Student: The target is a helix-turn-helix transcriptional regulator from the Terrabacteria group, possibly just one domain of it: MTNSKQINIYNVIGKNIKKYRKEKGFTQRKLAETLLLSESFIAKLESDTYQTISIDTLEQIAIFLNVDITNFFDKSIVEEKKELVMS

The starting nanobody, numbered sequentially, is: QVQLVESGGGLVQAGGSLRLSCAASGSILIIMTMGWYRQAPGKERELVAAITLLGTIKYADSVKGRFTISRDNAKNTVYLQMNSLKPEDTAVYYCNFTPVVEGGTRLVTLDYWGKGTPVTVSS

Predicted complex (target, then binder):
């Protein structure tokens, strides 16, 4: 049974890539073309679909976007309404 | 102020080899991707090979196994070793560098192209 609130790390990564890509002013196409990736791969990575990514590719994206690679693992991008009871 | 200097082209017999090089001068930029394109008379410019900063490589199907791209990041130089040359490889070869620079709070990619180096492969 799949828990609908269980965090998929690849969705965390993809949503953070989307955030920083947009912040830096790049389209999916520009990101893909510059790094020799397909636009379809970037689109799937940033969507809710299941799309894996190698660490080498992730490092190239981090360098291209000029962000620390650890920013792509920030789970707060998907965990917005789960902190009900701790305060 | 990035200037690209190509070398290594010329005339060669079919089956022979050439090594192209292209260096960026006057630049301290990080160059994300370097590549080689070619244009034969009457045809559109096409990608031959490209290589990213961390070594991801893409080749055109027509050159796989015969051409090898490499880069020297310390010298901002890209190389194309062309072996087993065929008359169909005859074209003007252009190098392309794509640095990324800051434009205020955003990033911008730039495209730099060499002037081209002719390669002729005689049958």

Tutor: All structures and outcomes here are computed, with each effect judged by comparing predicted interfaces rather than by measurement.

Student: What does G55D+T98A do to the nanobody?

Tutor: It is expected to hurt badly. G55 in CDR2 starts out grazing the target's Q60, and T98 in CDR3 its T34, but the candidate has no reliable binding position. Such light contacts don't explain so large a loss.

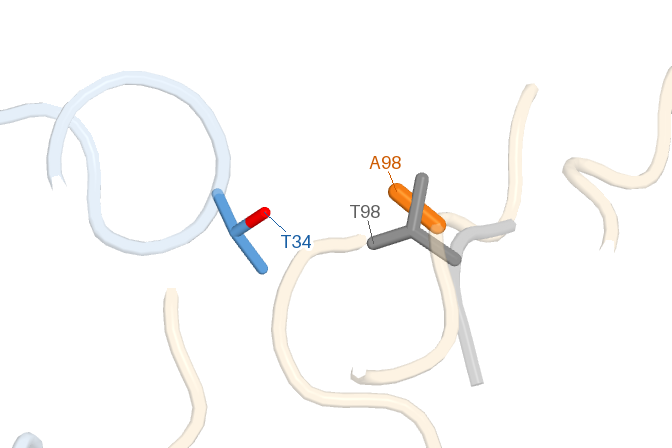
T98A overlaid on the earlier pose near target T34, with the old side chain gray, the new one orange and the target blue. Here and below, any dashes link polar atoms that lie close in one sampled model; the description keeps to bonds found in a majority of the models.

Student: Back on the starting design, what about T33I+T109I?

Tutor: The modelled interface deteriorates sharply. T33 in CDR1 hydrogen-bonds to the backbone of target T34 and rests against L36, while T109 in CDR3 sits against the target's F26, K30 and F64. Isoleucine adds bulk and lacks threonine's hydroxyl. Either edit could explain why no convincing complex forms.

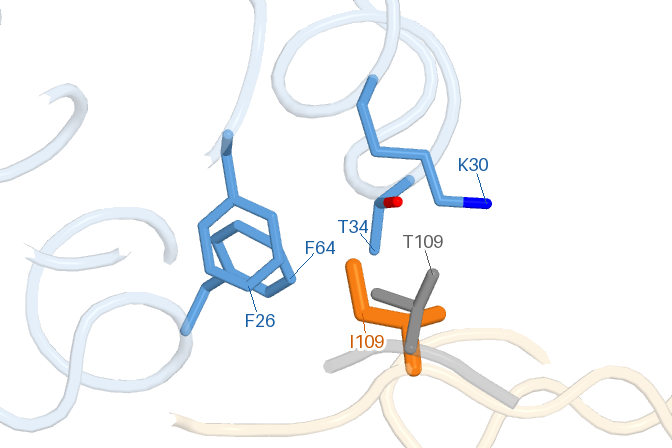
T109I beside target F26, K30, T34 and F64.

Student: And A50F+T98L+R106L?

Tutor: That comes out far behind in the prediction, with no dependable placement. Beforehand, A50 in CDR2 lies against target L36, T98 brushes T34, and R106 in CDR3 leans on K24 and G25. A phenyl ring may not fit where a methyl does, though that edit isn't isolated.

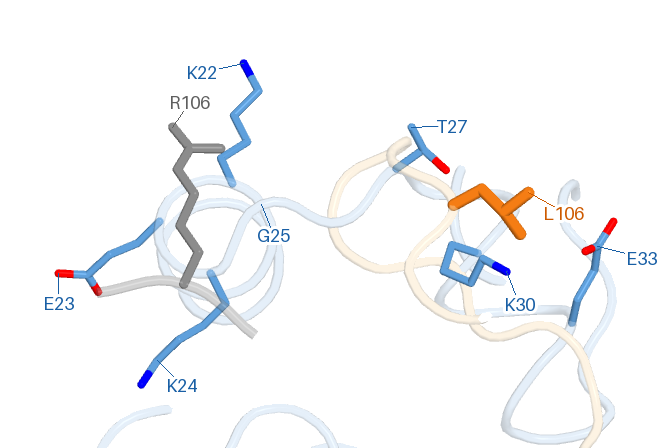
R106L overlaid on the earlier pose, near target E23, K24 and G25.

Student: How does T52L+E102S fare?

Tutor: Predicted binding is greatly reduced, and the pose becomes uncertain. T52 in CDR2 normally nestles against the target's L35 and L36 while hydrogen-bonding to Q60, which leucine's side chain cannot do. E102 in CDR3 only skims target N66, so I suspect T52L more.

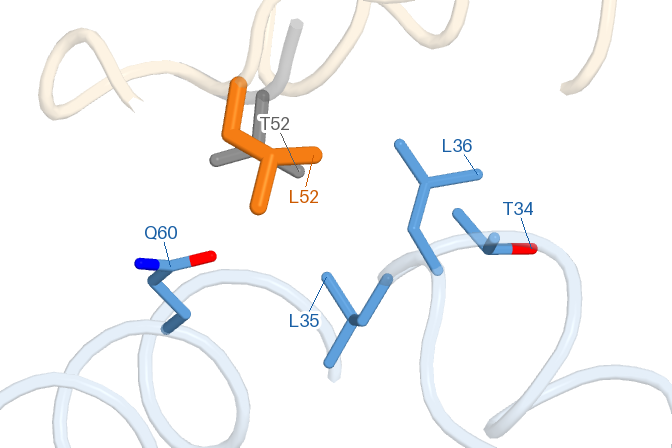
T52L among target T34, L35, L36 and Q60.

Student: What happens with L53I+R106L+V108I?

Tutor: This candidate is expected to be a stronger binder and becomes the best design so far. In CDR2, position 53 goes from packing against target I63 to lightly touching Q60 and I63. In CDR3, L106 keeps target K24 but loses G25, and position 108 still just brushes F26. These contacts don't explain the gain. Removing arginine's positive charge beside a lysine might help, but the three edits share the credit.

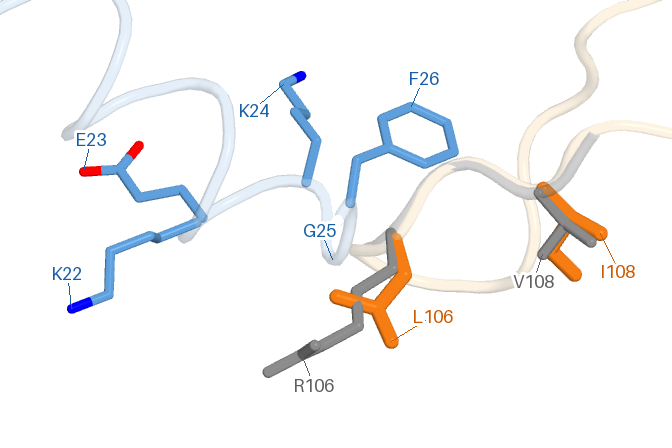
R106L and V108I near target K24, G25 and F26.

Student: Building on that, what does T33S do?

Tutor: It is expected to hurt a great deal. Serine keeps the hydroxyl that could bond to the backbone of target T34, yet the nanobody no longer docks convincingly. Threonine's methyl may supply the packing against target L36, or hold the hydroxyl in position.

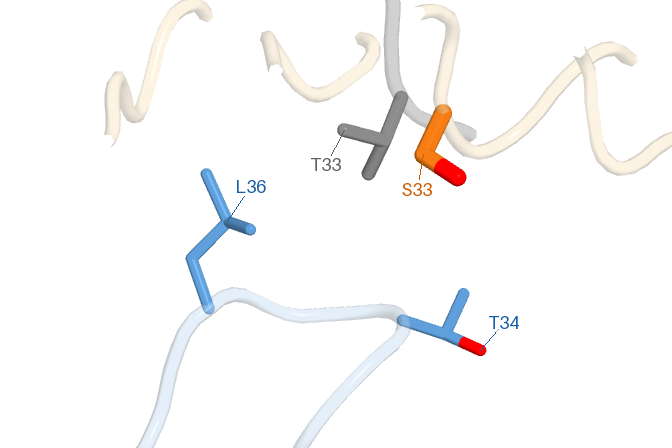
T33S next to target T34 and L36.

Student: What about T33I+T56P+L106G?

Tutor: The candidate falls far behind in the prediction and finds no settled pose. The edits remove the hydroxyls with which T33 and CDR2's T56 can bond to target T34 and Q60, plus the leucine lying on K24. Blame can't be divided, but T33I and T33S together suggest that position 33 needs both threonine's shape and its hydroxyl.

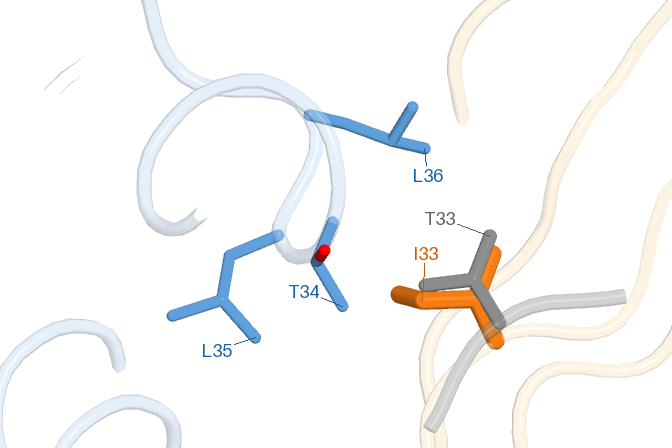
T33I beside target T34, L35 and L36.

Student: And L54D+K58D+T109N?

Tutor: Predicted binding is severely reduced, with no trustworthy complex. L54 in CDR2 ordinarily covers the target's helical E59, Q60 and I63, and its backbone bonds to Q60. Aspartate there would trade a greasy contact for a negative charge near E59. Asparagine at 109 may also suit the target's F26 and F64 poorly, while CDR2's K58 has only a faint contact with L36 to lose.

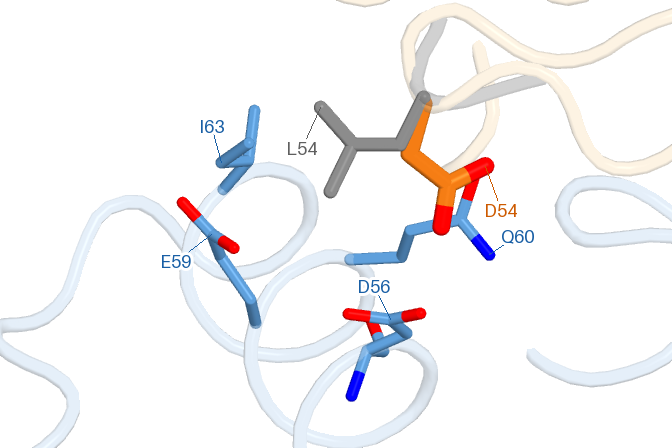
L54D overlaid on the earlier pose, facing target D56, E59, Q60 and I63.

Student: How does G103A+T105P turn out?

Tutor: The modelled interface improves, making this the best design so far. Both positions are in CDR3: 103 has no consistent target contact either way, and 105 only grazes the target's E23 and K24 before and after. Replacing glycine and adding proline both restrict a backbone, so the pair may steady the loop, though the contacts don't show this.

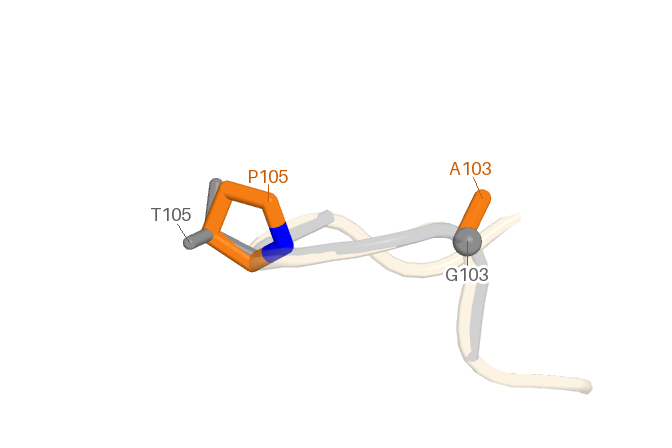
Close-up of G103A and T105P, with no target residue near enough to draw.

Student: What does I30L add to that?

Tutor: Predicted binding is essentially unchanged. This CDR1 position moves from skimming target I63 to packing against it, but the closer hydrophobic contact brings no clear benefit. The best design so far keeps I30.

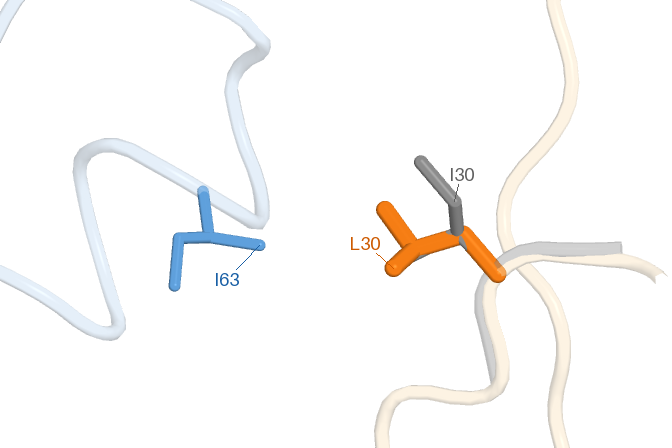
I30L next to target I63.

Student: And I53S?

Tutor: It is expected to be a much weaker binder. I53 only lightly touches the target's Q60 and I63, yet with serine the placement becomes unreliable. Since both leucine and isoleucine are accommodated, a sizeable hydrophobic side chain may be needed to shield I63 or support CDR2.

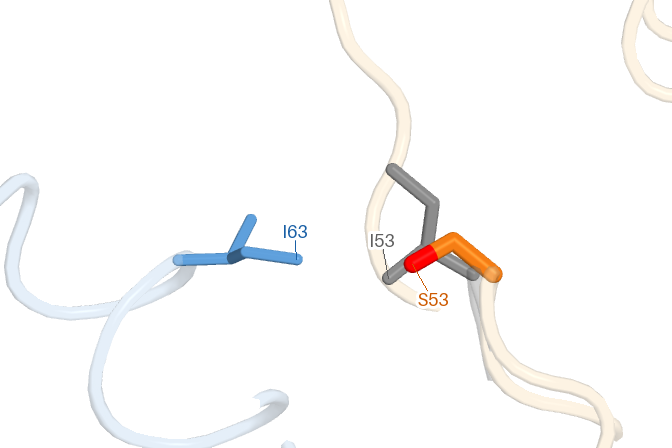
I53S near target I63.

Student: What comes of M32N+L106K+L107I?

Tutor: The modelled interface deteriorates drastically, leaving no credible pose. In the best design so far, CDR1's M32 lies across target T34, I63 and F64, and L106 rests on K24. CDR3's L107 fits against K24, F26 and L65, with a backbone-to-backbone hydrogen bond to K24. Asparagine shortens a hydrophobic contact and makes it polar, lysine brings like charges together, and isoleucine branches nearer the backbone. Any of these could contribute.

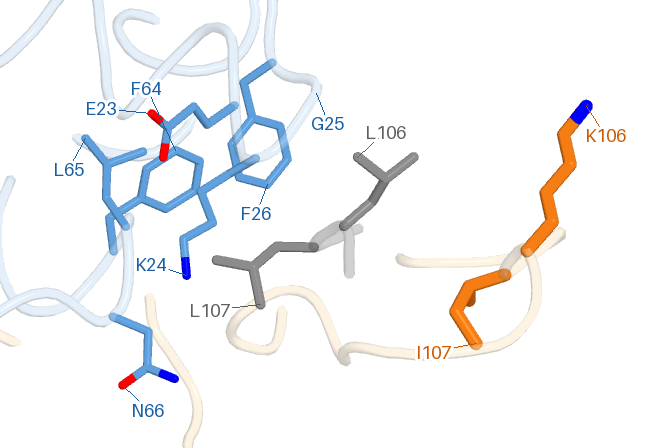
L106K and L107I overlaid on the earlier pose, near target K24, F26, F64 and L65.

Student: What does T109L do alone?

Tutor: It comes out far behind in the prediction. Leucine keeps the target's F26 and K30 but exchanges F64 for T34, and over in CDR2, L54 loses its backbone bond to target Q60. The larger side chain may shift the whole nanobody. With the isoleucine and asparagine candidates, this suggests a site closely fitted to threonine.

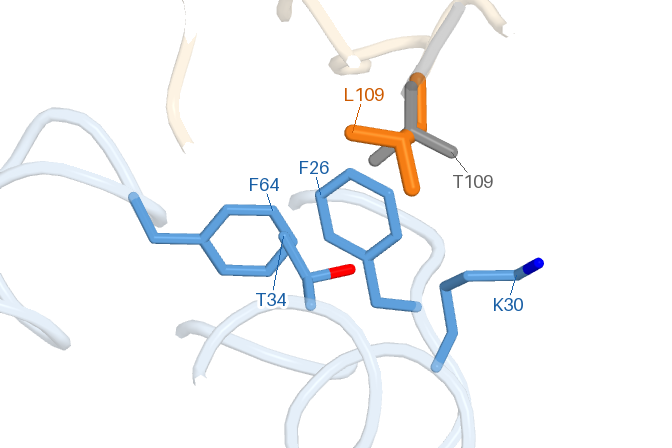
T109L among target F26, K30, T34 and F64.

Student: How about I30L+L54S+L107G?

Tutor: That is expected to hurt heavily, and no well-defined complex emerges. I30L, near target I63, is neutral alone, so suspicion falls on the other two. They strip away the leucines covering the target's E59, Q60 and I63 on one side and K24, F26 and L65 on the other.

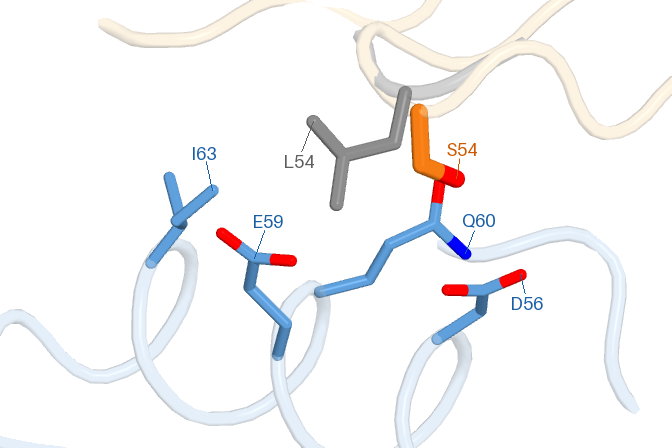
L54S overlaid on the earlier pose, by target E59, Q60 and I63.

Student: And I108V+T109L?

Tutor: Predicted binding drops steeply, this time without a dependable pose. I108V restores the original valine at a position that just brushes target F26. T109L already disturbs the fit against target F64 by itself, so it is the likelier cause.

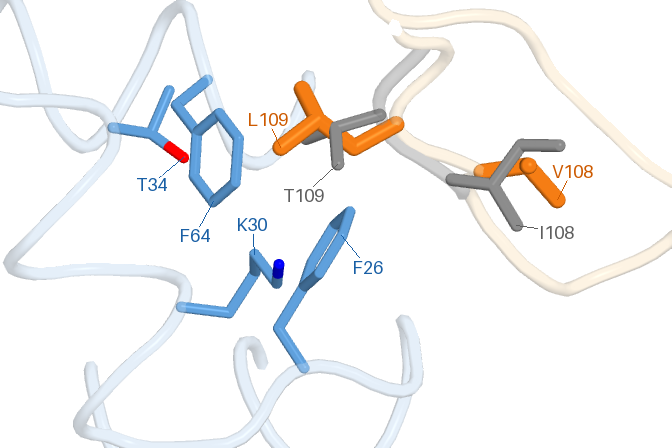
I108V and T109L near target F26, K30, T34 and F64.

Student: What is the effect of A50G+L54M?

Tutor: The candidate is expected to be a far weaker binder. Without alanine's methyl, position 50 hardly reaches target L36. M54 keeps the contacts with target E59 and Q60, including the backbone bond, but loses I63. The nanobody's T56 also stops bonding to Q60. Two hydrophobic contacts thin out together, and either might account for the loss.

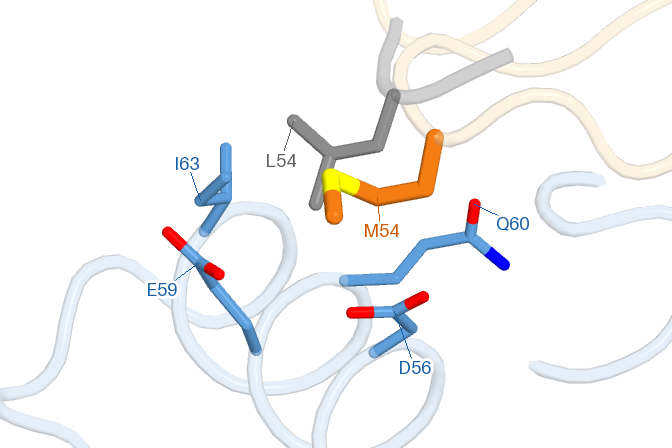
L54M facing target D56, E59, Q60 and I63.

Student: What about L29G?

Tutor: It comes out ahead in the prediction and is carried forward. This CDR1 position has no lasting target contact as leucine or glycine. Elsewhere, M32 gains packing against target L35, while T56 loses its bond to Q60. Glycine may let CDR1 settle differently, an indirect benefit that apparently outweighs the lost bond.

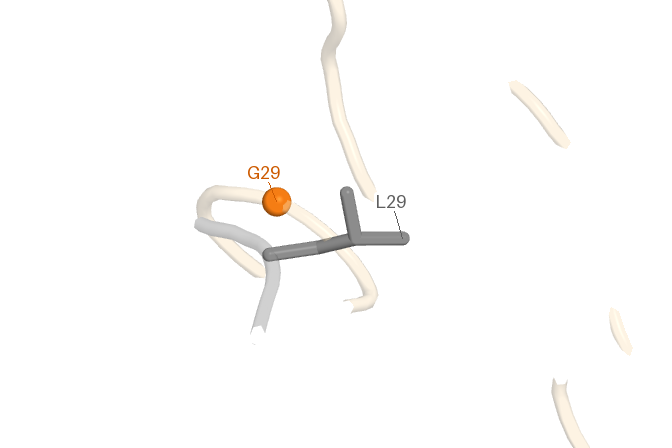
Close-up of L29G, with no target residue near enough to draw.

Student: Which design is best overall?

Tutor: The one carrying L29G+L53I+G103A+T105P+R106L+V108I: QVQLVESGGGLVQAGGSLRLSCAASGSIGIIMTMGWYRQAPGKERELVAAITILGTIKYADSVKGRFTISRDNAKNTVYLQMNSLKPEDTAVYYCNFTPVVEAGPLLITLDYWGKGTPVTVSS

Its predicted binding is greatly improved over the start, although the modelled interface is only moderately certain. E102, unedited, now hydrogen-bonds to target N66.

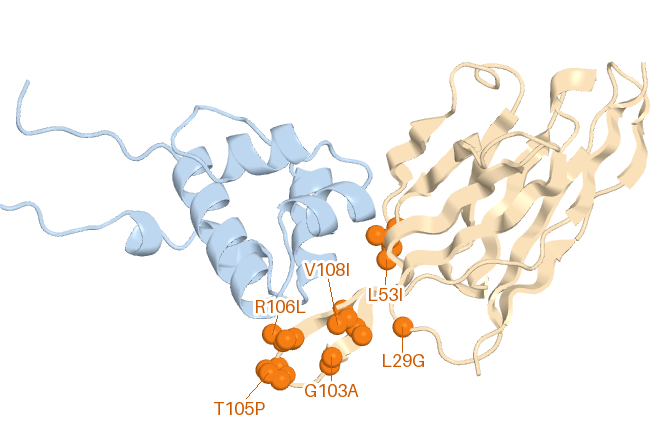
The whole final complex, with the target pale blue, the nanobody pale orange and side chains that differ from the start as orange spheres.

Student: So what does this target want from a binder?

Tutor: The predictions favor hydrophobic cover anchored by a few hydrogen bonds. On the nanobody, M32 and V100 meet target F64, A50 meets L36, L54 spans E59, Q60 and I63, and L107 lies against K24, F26 and L65. The backbones of L54 and L107 add bonds to target Q60 and K24.

They also favor threonines, small and partly polar, at three positions: 33 for the backbone of target T34, 52 for Q60, and 109 for the site lined by F26, K30 and F64. Position 53 appears to need a bulky hydrophobic residue, whereas T56's hydrogen bond seems dispensable.

The clearest edits to avoid are T33S, I53S and T109L, each damaging alone. Shrinking the main hydrophobic side chains or making them polar also looks unfavorable, though that evidence comes from combined edits. The predicted gains come from the edges of the interface and from loop positions with little target contact, with the central residues left intact.